# Mutating a nanobody against a Luteimonas DUF3247 protein

The target, a DUF3247 family protein from Luteimonas (possibly one domain of it): MSQIAERVHTDPRMVALLEERAFSLKDEALVEMVLEDGRCIRGVVVALPTIQVFHDAQGNEGHNALVRLDDANDPRREHYVWLDSVVSITQVGTA

The starting nanobody: DVQLVESGGGLVQPGGSLRLSCAASESILEVYAIAWYRQGPGEQRELVAVITSFGTTDYADSVKGRFTISRDNAKNMVYLLMSNLRPEDTAVYYCNRGRNSPWGQGTQVTVSS

Folding the sequences together gives this model.
């Protein structure tokens, strides 16, 4: 089955940025993320993201990465964050 | 959708101070960062200051040391205290939470002798 993302990237500079973001994350890290739409998420990285190939709704193929965080304040809440939507990442601890 | 309304602008002399207010129509400050932007005549809108839900702040180099962003979660308010104002600070000031959020009408700040 094809993997679907809201946005995909082929620009090498953007792909390098995604790789840098993915590499900066450590398993079980407590991070604070600010997203491009203003959302602020504090959570624990539960699986390291990898850059993968996705398709957008128009069928264009490109790269993105999806990270899963468990919310720091409500352990039942999960966040799935596309790395291209991240404005900043700060590690503030470890789980 | 959450409405953000800017106020507090006006005419001020160089070196003066002014405090802008950003009122949110509902409680969002525990989840969202809020930023102030400005747009001068014939210019593109530029980021001025940001405050996150974590309390972290950051500023454009042009305003560091003169402007202070702050928040009052209980009142759903974000403020921009502008000190030592200069003619180049003349602009319409907007607050916004980021991508896909509608812009308000802004509040005009004019620094002129």

The site lay on the target's strands, at Glu32 to Val34 and Gly38 to Arg42, and included loop residues Asp37 and Arg77. The nanobody's CDR1 ran alongside the target's backbone, CDR2 rested on nearby side chains, and CDR3 reached Glu36 and Gly38. Residues are numbered sequentially along each chain, without an antibody numbering scheme.

All structures and binding effects here were computed, not measured. Each step mutated the baseline, the best design up to that point, and was compared with it.

## Step 1: G98N

The nanobody's Gly98, in CDR3, grazed the target's Glu36 and Asp37. With asparagine there, predicted binding was greatly reduced. No reliable complex emerged, perhaps because this version of the loop needed glycine's flexibility or small size.

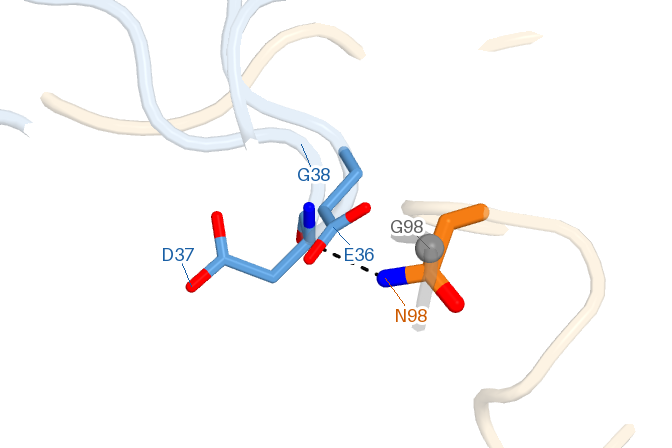
G98N beside target Glu36, Asp37 and Gly38, with the old side chain gray, the new one orange and target residues blue. These views use one predicted model apiece and draw its polar contacts as dashes; the text follows the consensus of the predictions, so the two can differ.

## Step 2: V31L/F54H/R97L/G98A

The nanobody's Val31 and Arg97 made backbone hydrogen bonds to target Cys40 and Gly38, respectively. Its Phe54 lay against target Glu32 and Cys40 to Arg42, and Gly98 changed too. The variant was predicted to bind far more weakly. It had no dependable pose, and no single mutation could be blamed.

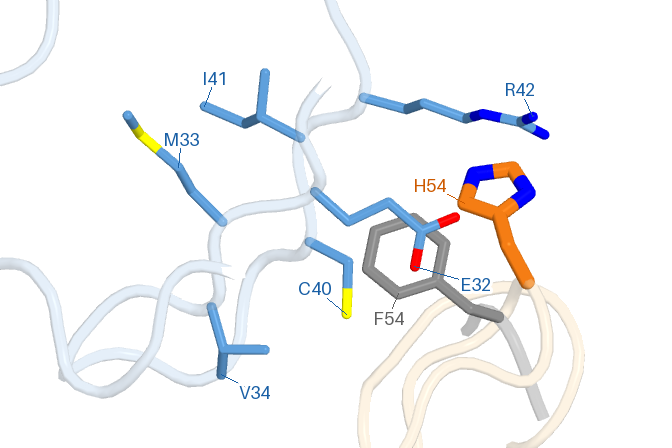
F54H with target Glu32, Val34 and Cys40 to Arg42.

## Step 3: T52I

Thr52, in CDR2, lightly touched the target's Val34 and Cys40. The isoleucine variant was predicted to bind worse. The new side chain did pack against Val34, so contacts alone did not explain the loss; threonine's hydroxyl or smaller size may have mattered.

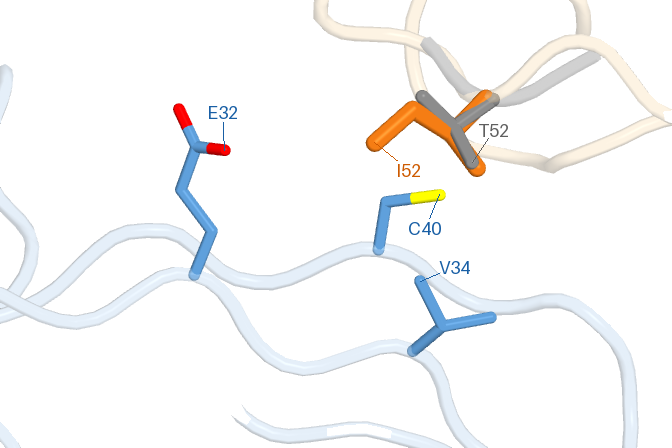
T52I near target Glu32, Val34 and Cys40.

## Step 4: V31Y/Y32I/F54W/G98K

The nanobody's Tyr32, which rested on target Gly38 and Arg39, was replaced along with Val31, Phe54 and Gly98. The result was far inferior by the score and could not be placed with confidence. Both contacting aromatic rings had changed, but their effects could not be separated from the rest.

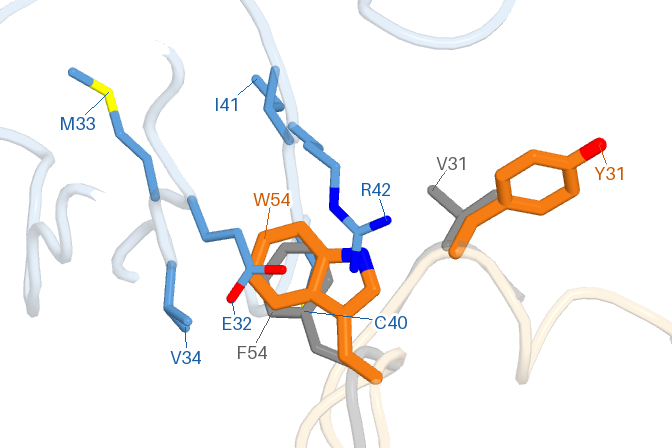
F54W and V31Y, overlaid on the earlier pose, with target Glu32 to Val34 and Cys40 to Arg42.

## Step 5: V31Y

The nanobody's Val31 held target Cys40 through a backbone hydrogen bond. With tyrosine as the only change, predicted binding improved, and this became the baseline. Tyr31 kept that bond and added no steady contact, leaving the gain unexplained.

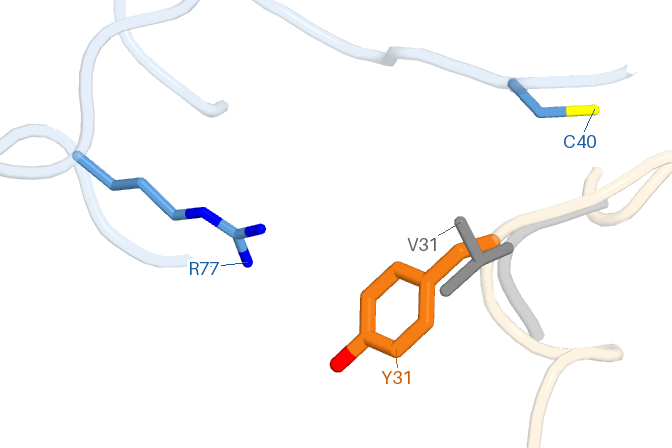
V31Y with target Cys40 and Arg77.

## Step 6: G98N

Gly98, still skimming target Glu36 and Asp37, was changed to asparagine in the Tyr31 background. The variant was predicted to bind much worse. As in step 1, no credible pose was found, so Tyr31 had not made this mutation tolerable.

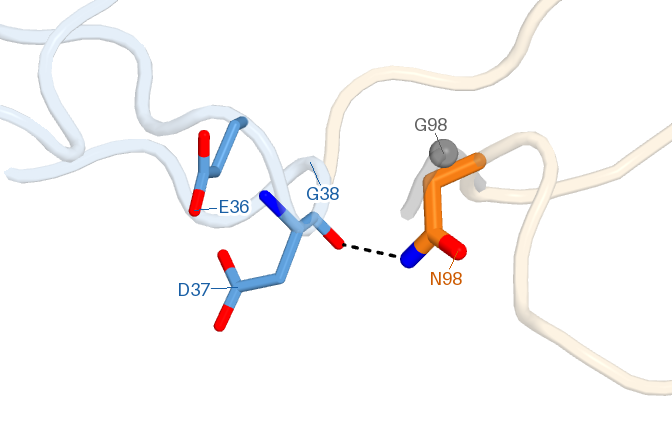
G98N next to target Glu36, Asp37 and Gly38.

## Step 7: Y31T

The nanobody's Tyr31, bonded through its backbone to target Cys40, became threonine. Predicted binding was essentially unchanged, and the baseline kept tyrosine. Thr31 preserved the bond, while the nanobody's Arg97 regained its backbone bond to target Gly38. Position 31 apparently did not need a ring.

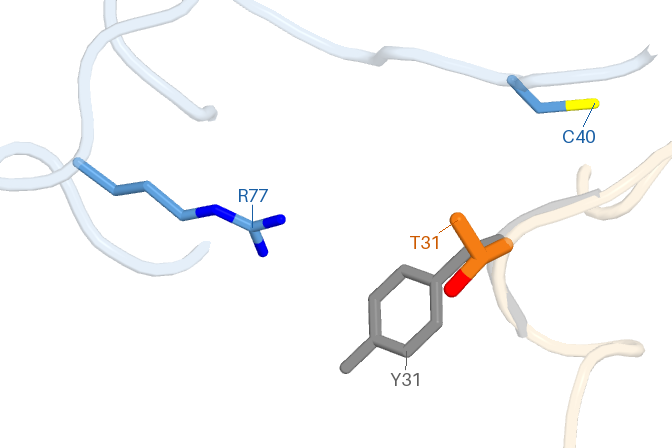
Y31T with target Cys40 and Arg77.

## Step 8: E30R/Y32W/S53A/R99Y

On the nanobody, Glu30 had no steady contact, Tyr32 lay on target Gly38 and Arg39, and Ser53 touched target Cys40. Arg99 formed a salt bridge and backbone bond with target Glu36, but sat near the like-charged target Arg7. The variant was predicted to bind more tightly and became the baseline.

Trp32 extended its reach to target Asp37, Ala53 stayed on Cys40, and Tyr99 only brushed Asp37. Arg30 met target Asn73, while Tyr31 now hydrogen-bonded to target Asp71 and packed against it and Arg77. Broader packing and relief from charge repulsion may have outweighed the lost salt bridge.

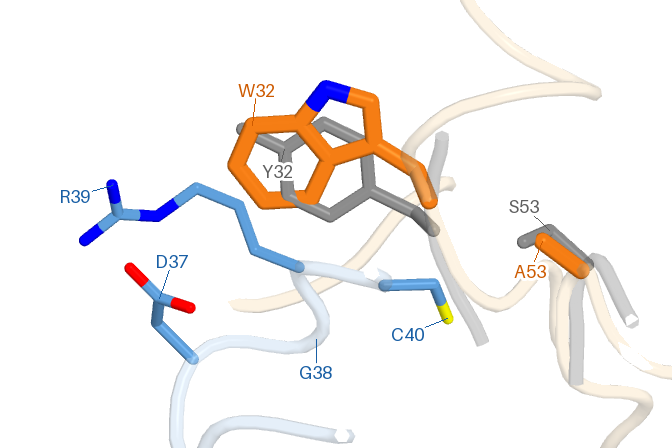
Y32W and S53A against target Asp37 to Cys40.

## Step 9: W32Y

The nanobody's Trp32, spanning target Asp37, Gly38 and Arg39, was returned to tyrosine. Predicted binding fell sharply. The smaller ring missed Asp37, and the contacts from Arg30 to target Asn73 and from Tyr31 to target Asp71 vanished. Tryptophan's broad indole probably helped seat all of CDR1.

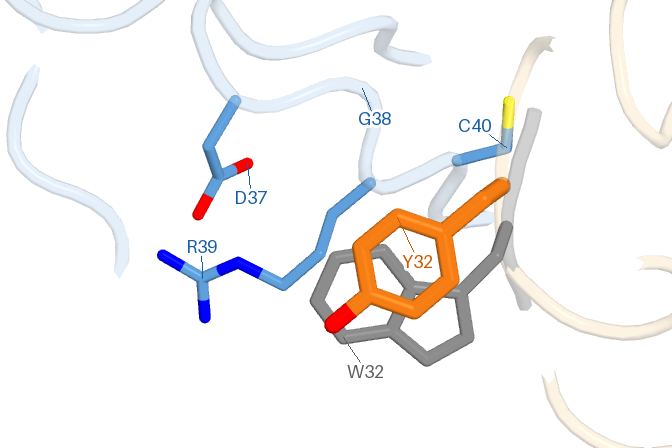
W32Y against target Asp37 to Cys40.

## Step 10: Y31L/W32L/T52I/G98E

These mutations replaced both CDR1 rings, Tyr31 and Trp32, along with Thr52, now packed on target Val34, and Gly98, which grazed target Asp37. The design was predicted to bind far more weakly, with no trustworthy pose. Losing the indole and putting an acid near Asp37 were both plausible causes.

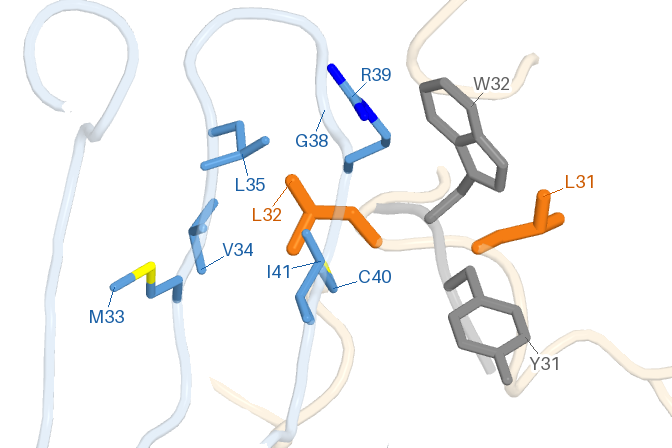
W32L and Y31L, overlaid on the earlier pose, with target Met33 to Leu35 and Gly38 to Ile41.

## Step 11: R30L/Y31N/G98N

The nanobody's Arg30 touched target Asn73, Tyr31 engaged target Cys40, Asp71 and Arg77, and Gly98 sat lightly against target Asp37. The combination was superior by the score and became the baseline.

Leu30 just reached Cys40, and Asn31 retained only the backbone bond to it. Asn98 hydrogen-bonded to the backbone of Asp37, a job suited to its amide. Since G98N alone had greatly reduced predicted binding earlier, its effect seemed to depend on its surroundings, possibly the replacement of neighboring Arg99. Its share of this gain was not isolated.

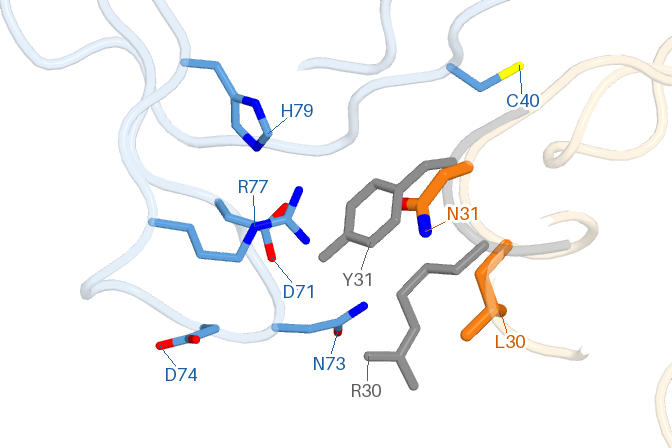
Y31N and R30L with target Cys40, Asp71, Asn73 and Arg77.

## Step 12: W32Y/A33L/S101A

Alongside Trp32, this step changed the nanobody's Ala33, which packed on target Gly38 and bonded to its backbone, and Ser101, which had no steady contact. Predicted binding was greatly reduced.

Leu33 kept alanine's contacts and Ala101 made none, but Tyr32 missed target Asp37 and Thr52 left target Val34. New packing by Phe54 on target Met33 and by Asn98 on Asp37 did not compensate. Given step 9, W32Y was the likeliest cause.

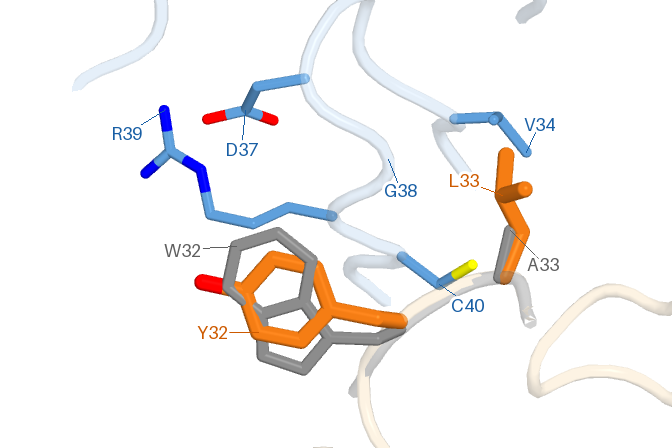
W32Y and A33L with target Val34 and Asp37 to Cys40.

## Step 13: W32Y

Trp32, still covering target Asp37 to Arg39, was the only residue changed. The tyrosine variant was predicted to bind much worse. It lost the Asp37 contact, and the nanobody's Ala33 stopped packing on target Gly38, again suggesting that the larger ring supported its neighbors.

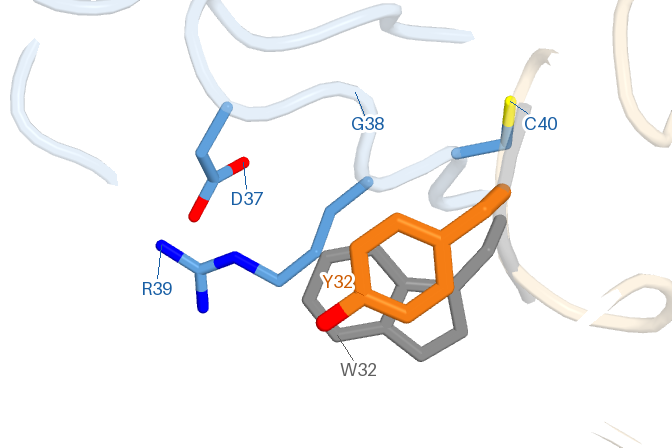
W32Y beside target Asp37 to Cys40.

## Step 14: N31L/A33F/A53L

The nanobody's Asn31 and Ala33 made the backbone bonds to target Cys40 and Gly38, and Ala53 nestled against Cys40. With larger hydrophobic residues at these positions, the design was far inferior by the score. No convincing complex formed; the added bulk may have kept the backbones apart.

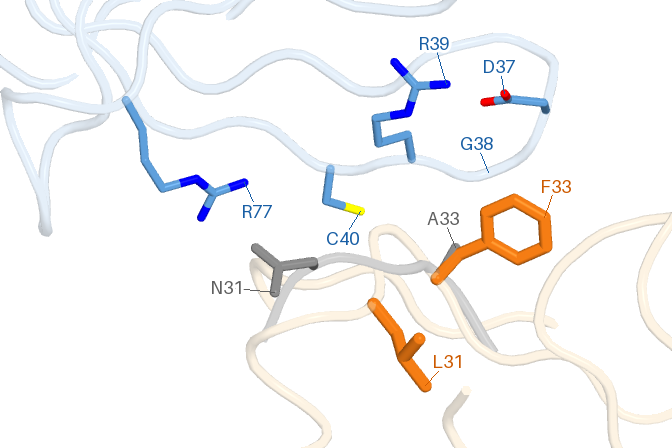
A33F and N31L, overlaid on the earlier pose, with target Asp37 to Cys40 and Arg77.

## Step 15: W32L/T52P/F54L

Trp32 lay across target Asp37 to Arg39, Thr52 met target Val34, and Phe54 covered target Glu32, Val34 and Cys40 to Arg42. Replacing them was predicted to weaken binding greatly. The pose was uncertain. Leucines offer less flat surface than rings, and proline may also have distorted CDR2.

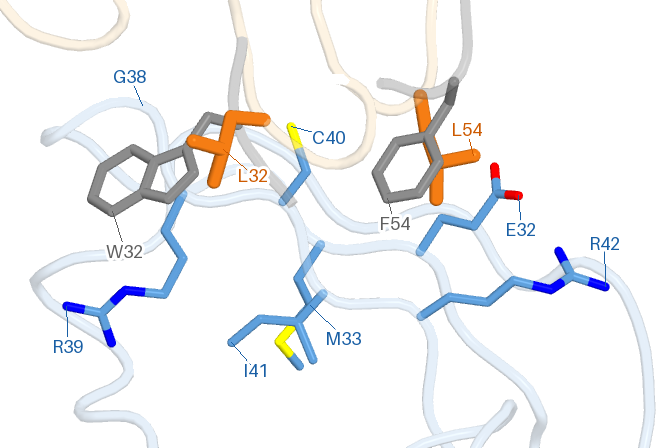
F54L and W32L, overlaid on the earlier pose, with target Glu32, Met33 and Gly38 to Arg42.

## Step 16: F54G

The nanobody's Phe54, bridging the target's strands, lost its whole side chain. Predicted binding dropped steeply, and no reliable pose remained. The ring was probably a main anchor, though glycine could also have loosened the loop.

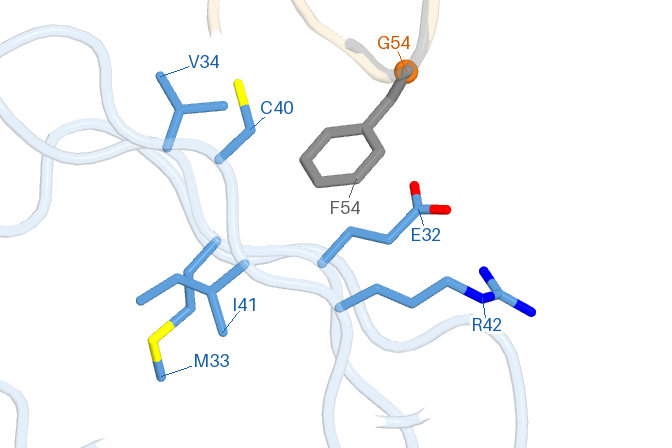
F54G, overlaid on the earlier pose, with target Glu32 to Val34 and Cys40 to Arg42.

## Step 17: A33V/R97Y/N98Q

The nanobody's Ala33 sat on target Gly38, Arg97 brushed target Asp37, and Asn98 bonded to that aspartate's backbone. The variant was predicted to bind more weakly. Val33 preserved alanine's contacts, but neither Tyr97 nor Gln98 held the target steadily. Glutamine's extra length may have misplaced the amide.

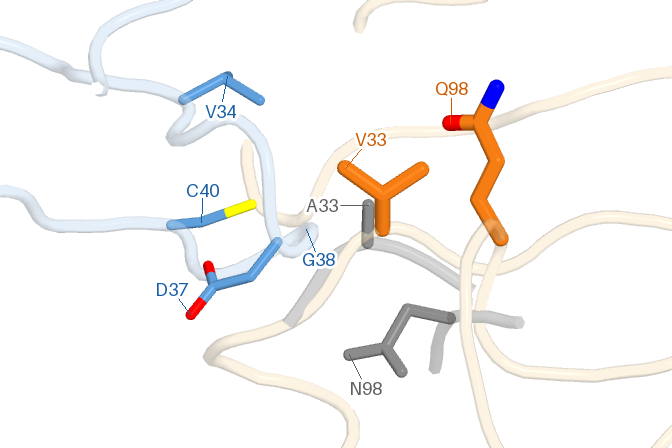
A33V and N98Q with target Val34, Asp37, Gly38 and Cys40.

## The final design

The best design came from step 11 and carried E30L/V31N/Y32W/S53A/G98N/R99Y relative to the start. It was predicted to bind far better than the starting nanobody, with moderate confidence in the modelled interface.

Its sequence: DVQLVESGGGLVQPGGSLRLSCAASESILLNWAIAWYRQGPGEQRELVAVITAFGTTDYADSVKGRFTISRDNAKNMVYLLMSNLRPEDTAVYYCNRNYNSPWGQGTQVTVSS

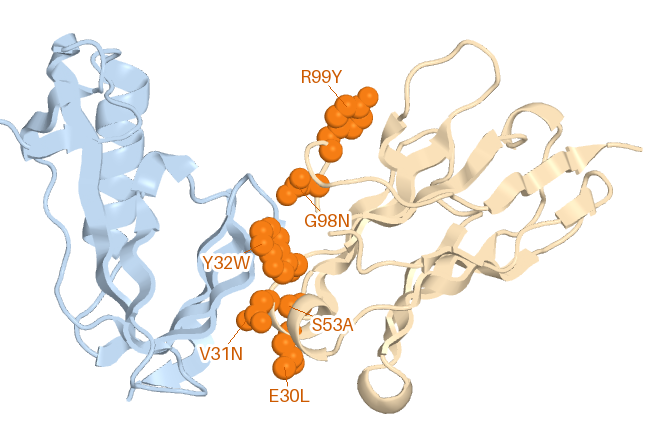
The final complex, with the target pale blue, the nanobody pale orange and side chains that differ from the start as orange spheres.

## What this target wants

The predictions favored backbone pairing from nanobody positions 31 and 33 to target Cys40 and Gly38, supported by aromatic anchors. Tryptophan at nanobody position 32 covered target Asp37 to Arg39, and phenylalanine at 54 spanned target Glu32, Val34 and Cys40 to Arg42.

Around these, they favored compact nanobody residues: alanine at 33 and 53, and threonine at 52. Position 31 accepted tyrosine, threonine or asparagine. Asparagine at 98 could bond to the backbone of target Asp37, but was tolerated only in the later background.

The clearest changes to avoid were shrinking Trp32 to tyrosine, stripping the ring from Phe54, and putting isoleucine at 52. Extra bulk at 33 or 53 also accompanied weaker predicted binding, though it was never tested alone.